Client: My target is a phage protein from Paenibacillus: MGKLTDLDEAIFDYEGEHGRIPEKVIVSIKYFNELIKDPKARQAVILSHDGSLTIMGIPCEKKPKQTEDYIFE

My starting antibody Fv, numbered sequentially along each chain, is: VH: EVQLQQSGGELAKPGASVKMSCKSSGYGFEFYQMHWAKQAAGAGLEWIGYINPLNGETAYNAAFKGKATLAADKSSSTAYMAAAALTSEDSAVYYCARFQFAASGYWGQGTTLTVSS VL: DVLMTQAPLTLPVSLGDQASISCRSSQAVIDDDGYTYLEWYLQKPGQSPALLIYKASKRFSGVPDRFSGSGSGTDFTLKISRVEAEDLGVYYCFQKVHVPPTFGGGTKLEIK

In silico complex, binder last:
Amino acid sequence: MGKLTDLDEAIFDYEGEHGRIPEKVIVSIKYFNELIKDPKARQAVILSHDGSLTIMGIPCEKKPKQTEDYIFE
Amino acid sequence: EVQLQQSGGELAKPGASVKMSCKSSGYGFEFYQMHWAKQAAGAGLEWIGYINPLNGETAYNAAFKGKATLAADKSSSTAYMAAAALTSEDSAVYYCARFQFAASGYWGQGTTLTVSS
Amino acid sequence: DVLMTQAPLTLPVSLGDQASISCRSSQAVIDDDGYTYLEWYLQKPGQSPALLIYKASKRFSGVPDRFSGSGSGTDFTLKISRVEAEDLGVYYCFQKVHVPPTFGGGTKLEIK
């Protein structure tokens, strides 16, 4: 299952629709846990020492009660 | 809005070295590998290698080991390719491209290198 | 290295014709994640390559629906249902599953 690549594609589609990358990606806990199982996530998902999280260079938040896999802002 | 702007064309003599650049904008430069490709006149595309700007990791096509050197400068969002010991066989257009897992849709406009005596 | 073999090398057409371009790989193009990362590019004279198709069959943003990609494993096809003048140029397939990633040798689409 290519969950990381599916998110990469969704960001790409967002760029096409809005003319810009998303300012934030908000993910469910379940989706995030599945996403980081992909070996490609080593470069794509970055947790900085200050606790900030990015996916593909986009600020990322995990939202415990979110039912959607991901939301772009 | 994602843009890759490559440096201008180069004219070089055999045996010389050149360094060309690929300046990125519109995305987080350090989070995507930058790939390079060569296209000699009338020929197809040939992959040179990549650099991971986050940690400096590089990999090269065996055909370009010792010929090409890739570098990245995070502070200027710029990737570089240097080529040494030039011969007429190095005459080509050189492209940078942002790597994505799903699609590699963002390419620079190319830098033409002409090596002549 | 994975060899990508395109056919034909030159494809003469009349405007409005259907065109079909083949790309065959020396190894299966399938990633451990189950996806086939095979791309098609069009390069017009004096321009950089422009992405048409990714993941074997998905059209890149802004690409007309007359372009379609298909295939899996080692055999891939790009079809143009009705060739227009803006479609002329050289088409390349590209695999990025195996290292090094490799391009096909190109197919020149030109007017008869």

Consultant: All structures and effects of sequence changes discussed here are computed predictions, not measurements.

Client: Can HC F31L with LC Y35K be regarded as beneficial for engaging the target?

Consultant: No, the pair is predicted to be detrimental, so the starting design remains our reference. HC F31 lies against target I46, M56 and G57, while LC Y35 rests on target T5 and D6 and hydrogen-bonds to D6. The variant cannot be placed reliably, so either lost ring could be responsible.

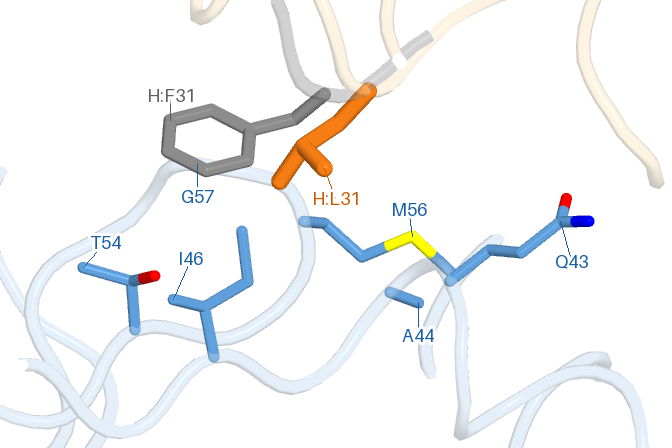
HC F31L near target I46, M56 and G57, with the old side chain gray, the new one orange and target residues blue. Dashes in these pictures mark polar contacts in a single prediction; only those that persist from model to model count as bonds in the text.

Client: Would HC E30H with HC Y106R likely compromise the binder's hold?

Consultant: Unlikely; the predicted hold stays about the same. HC E30 only grazes target Q43, and histidine finds no lasting partner. HC Y106R trades contact with target F12 and a hydrogen bond to target E15 for a salt bridge to E15, perhaps an even exchange. Neither is kept.

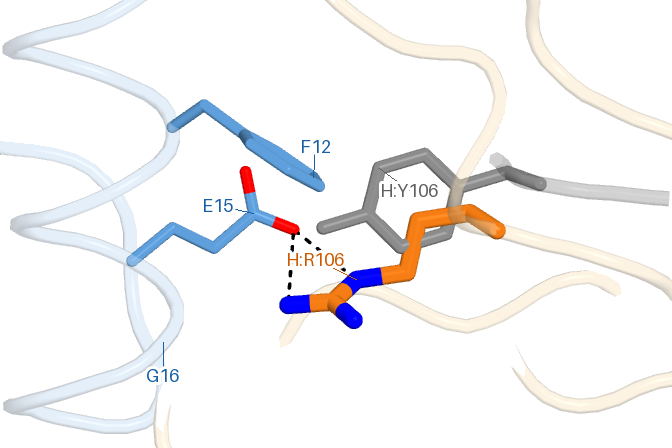
HC Y106R beside target F12, E15 and G16.

Client: Is the HC F101L variant worth synthesizing if my goal is tighter binding?

Consultant: Probably not; predicted binding looks unchanged, and the reference stands. In CDR-H3, leucine retains the phenylalanine's contacts with target L4, T5 and K40. It loses target M56 but gains contact and a backbone hydrogen bond with target D8. An aromatic ring seems dispensable here.

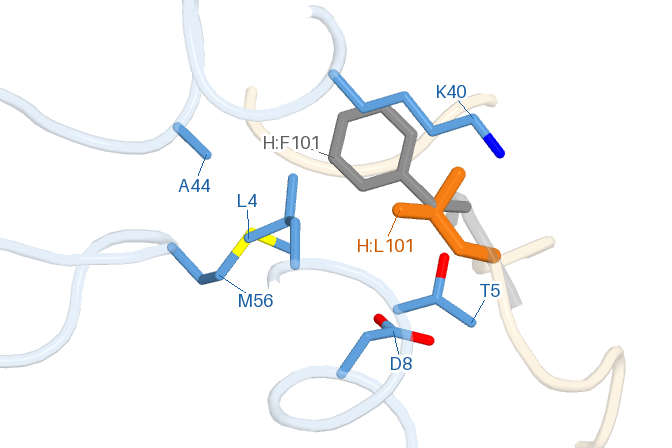
HC F101L among target L4, T5, D8, K40 and M56.

Client: Can HC A102D with LC F60I be considered beneficial?

Consultant: No, the predictions make it strongly detrimental. In the reference, HC A102 touches target E9 and hydrogen-bonds through its backbone to target D8, while LC F60 leans on target F12. The variant has no dependable placement. An aspartate beside two acidic residues would plausibly be repelled, though the isoleucine may contribute.

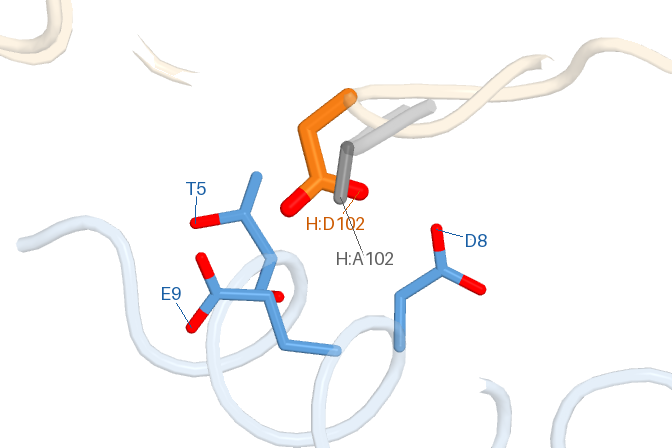
HC A102D near target T5, D8 and E9.

Client: Would LC S61T weaken the hold?

Consultant: Unlikely; the modelled hold is about the same. This CDR-L2 serine just brushes target G16, whereas threonine, with its extra methyl group, settles against target G16 and E17. That added contact brings no evident gain, so serine stays.

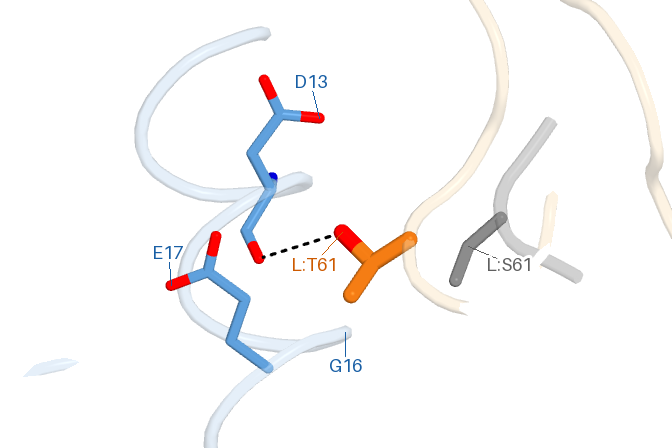
LC S61T beside target D13, G16 and E17.

Client: Is HC F31K with LC Y35R worth making for tighter binding?

Consultant: No, it is predicted to bind far worse. Again the rings facing target I46, M56 and G57 and target T5 and D6 are gone, and the complex cannot be modelled with confidence. Lysine probably suits that largely nonpolar patch poorly, but the two substitutions cannot be judged separately.

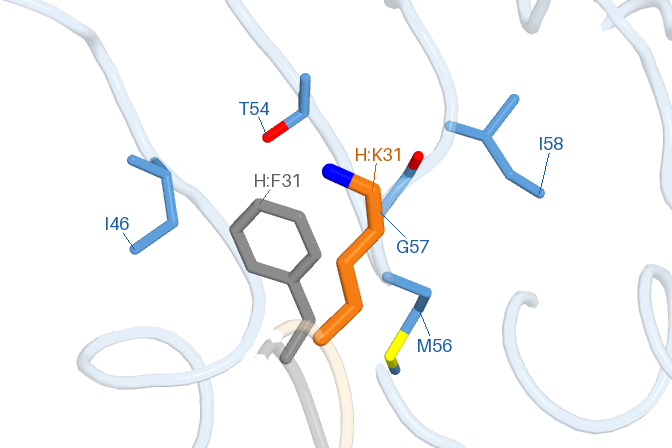
HC F31K, laid onto the earlier design's pose, near target I46, M56 and G57.

Client: Can LC Y37S with LC F60M be regarded as beneficial?

Consultant: No, it looks inconsequential in the predictions and is not adopted. LC Y37S gives up contact and a hydrogen bond with target T5, while the methionine of LC F60M still meets target F12. Unless the effects cancel, neither original ring is essential.

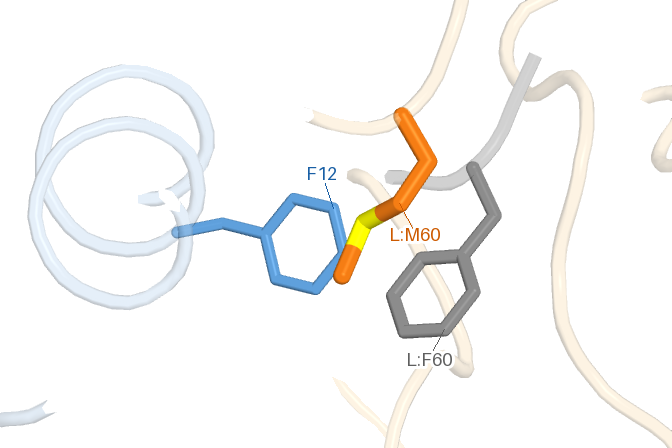
LC F60M against target F12.

Client: Would HC Q100S with LC F60H compromise the hold?

Consultant: Unlikely; the hold is predicted to tighten greatly, and this design becomes the reference. HC Q100 hydrogen-bonds to target D8 and presses against target D8 and F12; serine keeps only the hydrogen bond. LC H60 meets target F12 as phenylalanine did. Elsewhere, HC F31 gains target A44, while LC D33 loses its salt bridge to target K40. The smaller serine may let the surfaces settle together, but the contacts do not explain so large a gain, and neither substitution can take sole credit.

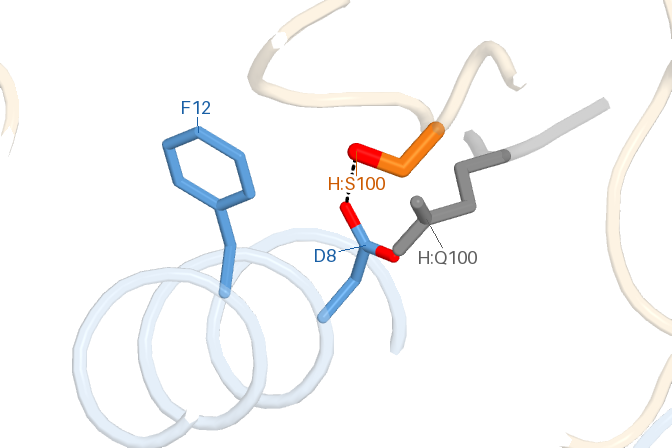
HC Q100S beside target D8 and F12.

Client: Is HC A103V with LC Y54M worth synthesizing?

Consultant: No, its predicted binding is worse than the reference's. Both positions still touch target F12, but the framework substitution LC Y54M loses contact with target E9 and a hydrogen bond to target D13. The missing hydroxyl may matter, or valine may crowd a space suited to alanine.

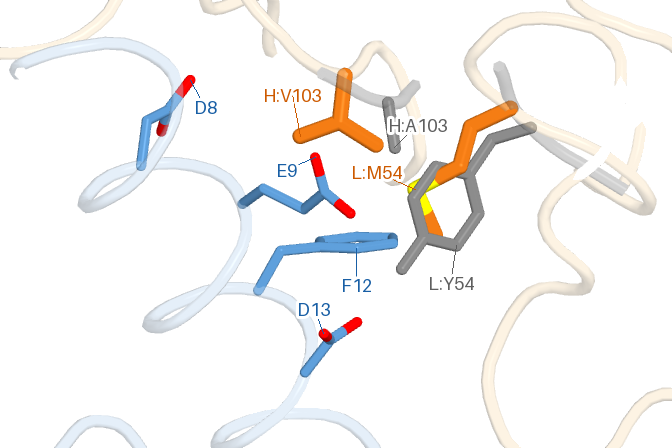
LC Y54M and HC A103V around target D8, E9, F12 and D13.

Client: Can HC G28P be regarded as beneficial?

Consultant: Yes, it is predicted to be beneficial, and it joins the reference. This CDR-H1 glycine has no consistent contact, whereas proline nestles against target I21 and G57. LC D31 and D33 also gain salt bridges to target K40. Proline probably helps by covering nonpolar surface and perhaps by stiffening the loop.

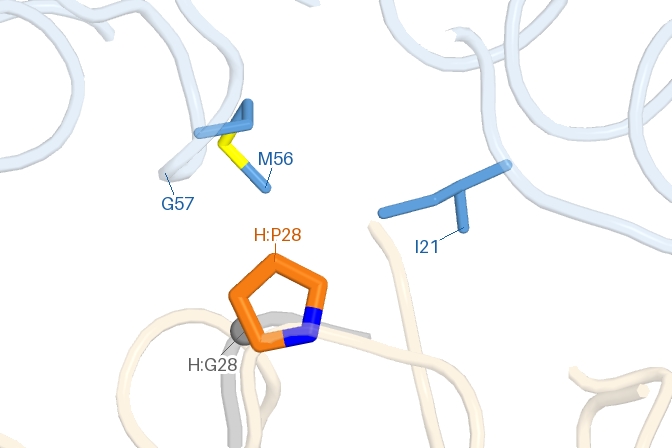
HC G28P near target I21, M56 and G57.

Client: Would HC A102V with HC Y106R loosen the hold?

Consultant: Unlikely; the computed hold hardly changes, so the reference stays. Valine preserves the backbone hydrogen bond to target D8 and fits against target D8 and E9, suggesting that a little uncharged bulk is tolerated. Arginine again exchanges contact with target F12 for a salt bridge to target E15.

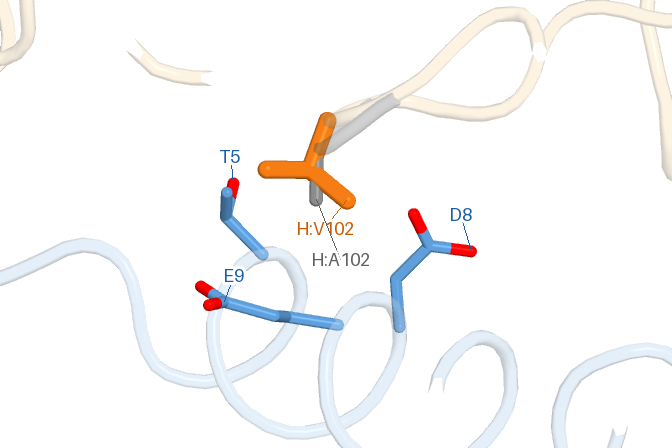
HC A102V near target T5, D8 and E9.

Client: Is HC R98S with LC D31N worth making?

Consultant: No, it is expected to bind far worse. HC R98 forms a salt bridge with target E15, and LC D31 with target K40; neither neutral replacement keeps a steady contact. HC F101 also slips away from target L4 and K40. Losing the charge pairs is a plausible cause, though their shares are unknown.

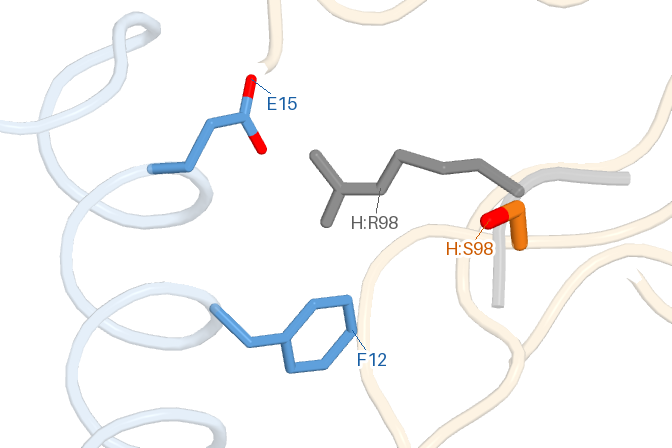
HC R98S near target F12 and E15.

Client: Can HC N55Y with HC R98E be considered beneficial?

Consultant: No, it is strongly detrimental in the predictions. HC N55 only skims target Q43, and tyrosine finds no stable partner. HC R98E removes the salt bridge to target E15 and puts a like charge nearby. Both designs lacking this arginine fare badly, which suggests it matters, although neither isolates it.

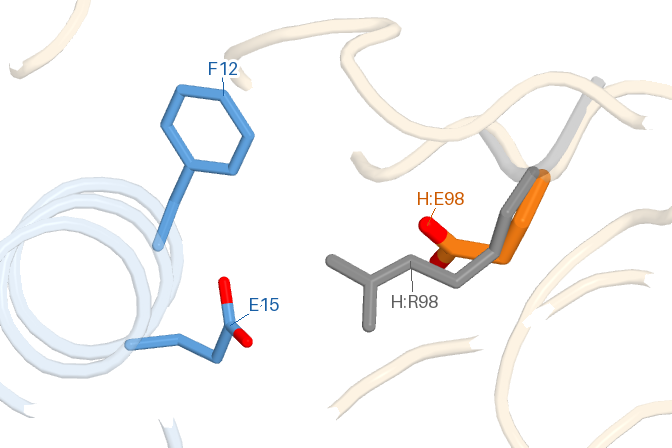
HC R98E near target F12 and E15.

Client: Would HC N55R with LC D33W compromise the hold?

Consultant: Yes, the predicted hold is far weaker. Arginine loses the faint contact of HC N55 with target Q43. LC D33W swaps a salt bridge to target K40 for contact with target M1; meanwhile LC D31 loses its own bridge, and LC Y35 its packing against target T5 and D6. The bulky tryptophan may unsettle CDR-L1, but the arginine could share the blame.

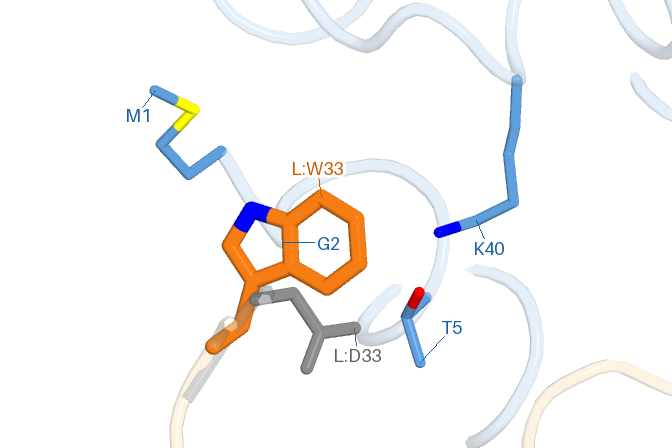
LC D33W near target M1, G2, T5 and K40.

Client: Is HC F101L with LC Y37L worth synthesizing?

Consultant: Yes, likely worth it: predicted binding improves, making this the reference. HC L101 keeps the phenylalanine's contacts with target L4, T5, D8 and K40, while LC L37 relinquishes the tyrosine's contact and hydrogen bond with target T5. LC Y35 gains a hydrogen bond to the backbone of target G2, and LC D31 loses its salt bridge. HC F101L alone was neutral earlier, so the gain may come from LC Y37L, the combination or the changed background; the contacts do not settle it.

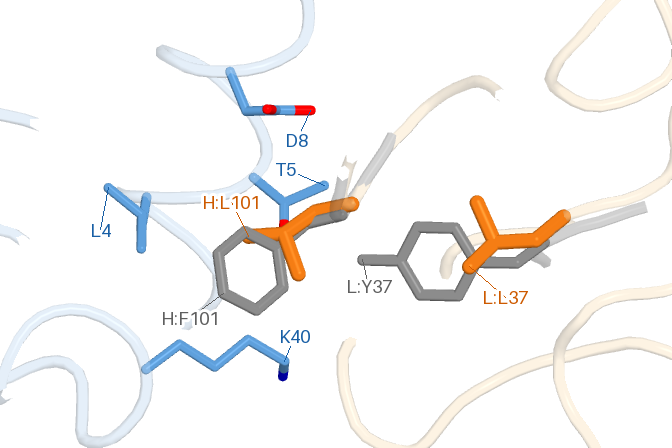
HC F101L and LC Y37L around target L4, T5, D8 and K40.

Client: Can HC P28G with LC Y35W be regarded as beneficial?

Consultant: No, it is predicted to be detrimental and is not kept. Glycine gives up the proline's contacts with target I21 and G57 and merely grazes target M56. Tryptophan stays against target T5 but lacks the tyrosine's hydrogen bonds to target G2 and D6. Proline helped by itself, so its removal probably contributes, and the lost hydroxyl may too.

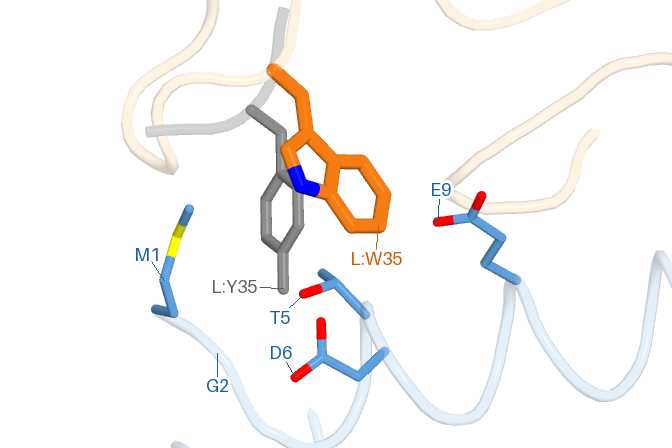
LC Y35W near target G2, T5 and D6.

Client: Which design is best overall?

Consultant: The one carrying HC G28P, Q100S and F101L with LC Y37L and F60H. It is predicted to bind far better than the starting design, with a confidently modelled interface.

Its sequence is: VH: EVQLQQSGGELAKPGASVKMSCKSSGYPFEFYQMHWAKQAAGAGLEWIGYINPLNGETAYNAAFKGKATLAADKSSSTAYMAAAALTSEDSAVYYCARFSLAASGYWGQGTTLTVSS VL: DVLMTQAPLTLPVSLGDQASISCRSSQAVIDDDGYTLLEWYLQKPGQSPALLIYKASKRHSGVPDRFSGSGSGTDFTLKISRVEAEDLGVYYCFQKVHVPPTFGGGTKLEIK

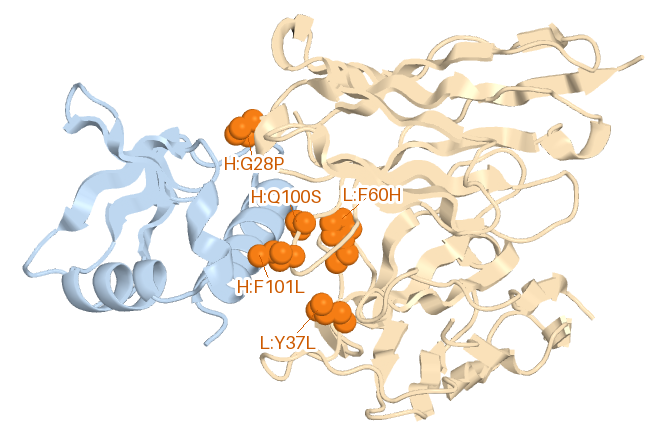
The final complex, with the target pale blue, the binder pale orange and side chains differing from the start as orange spheres.

Client: What does this target want from a binder?

Consultant: The predictions favor compact residues along the target's acidic helical face: serine at HC 100 hydrogen-bonding to target D8, and small uncharged side chains at HC 102 and 103. Leucine suffices at HC 101, against target L4 and T5. Target F12 is surrounded by HC A103 and Y106 and LC Y54 and H60, while the patch at target I21, I46, M56 and G57 suits nonpolar rings, HC P28 and F31.

Around these, the favored design pairs opposite charges: HC R98 with target E15, LC K55 and K58 with target E9, and LC D33 with target K40. It also keeps the hydrogen-bonding tyrosines LC Y35 and Y54.

The predictions argue against acids at HC 98 or 102, bulk at LC 33, and replacing HC F31 and LC Y35 together, although all these warnings rest on paired substitutions.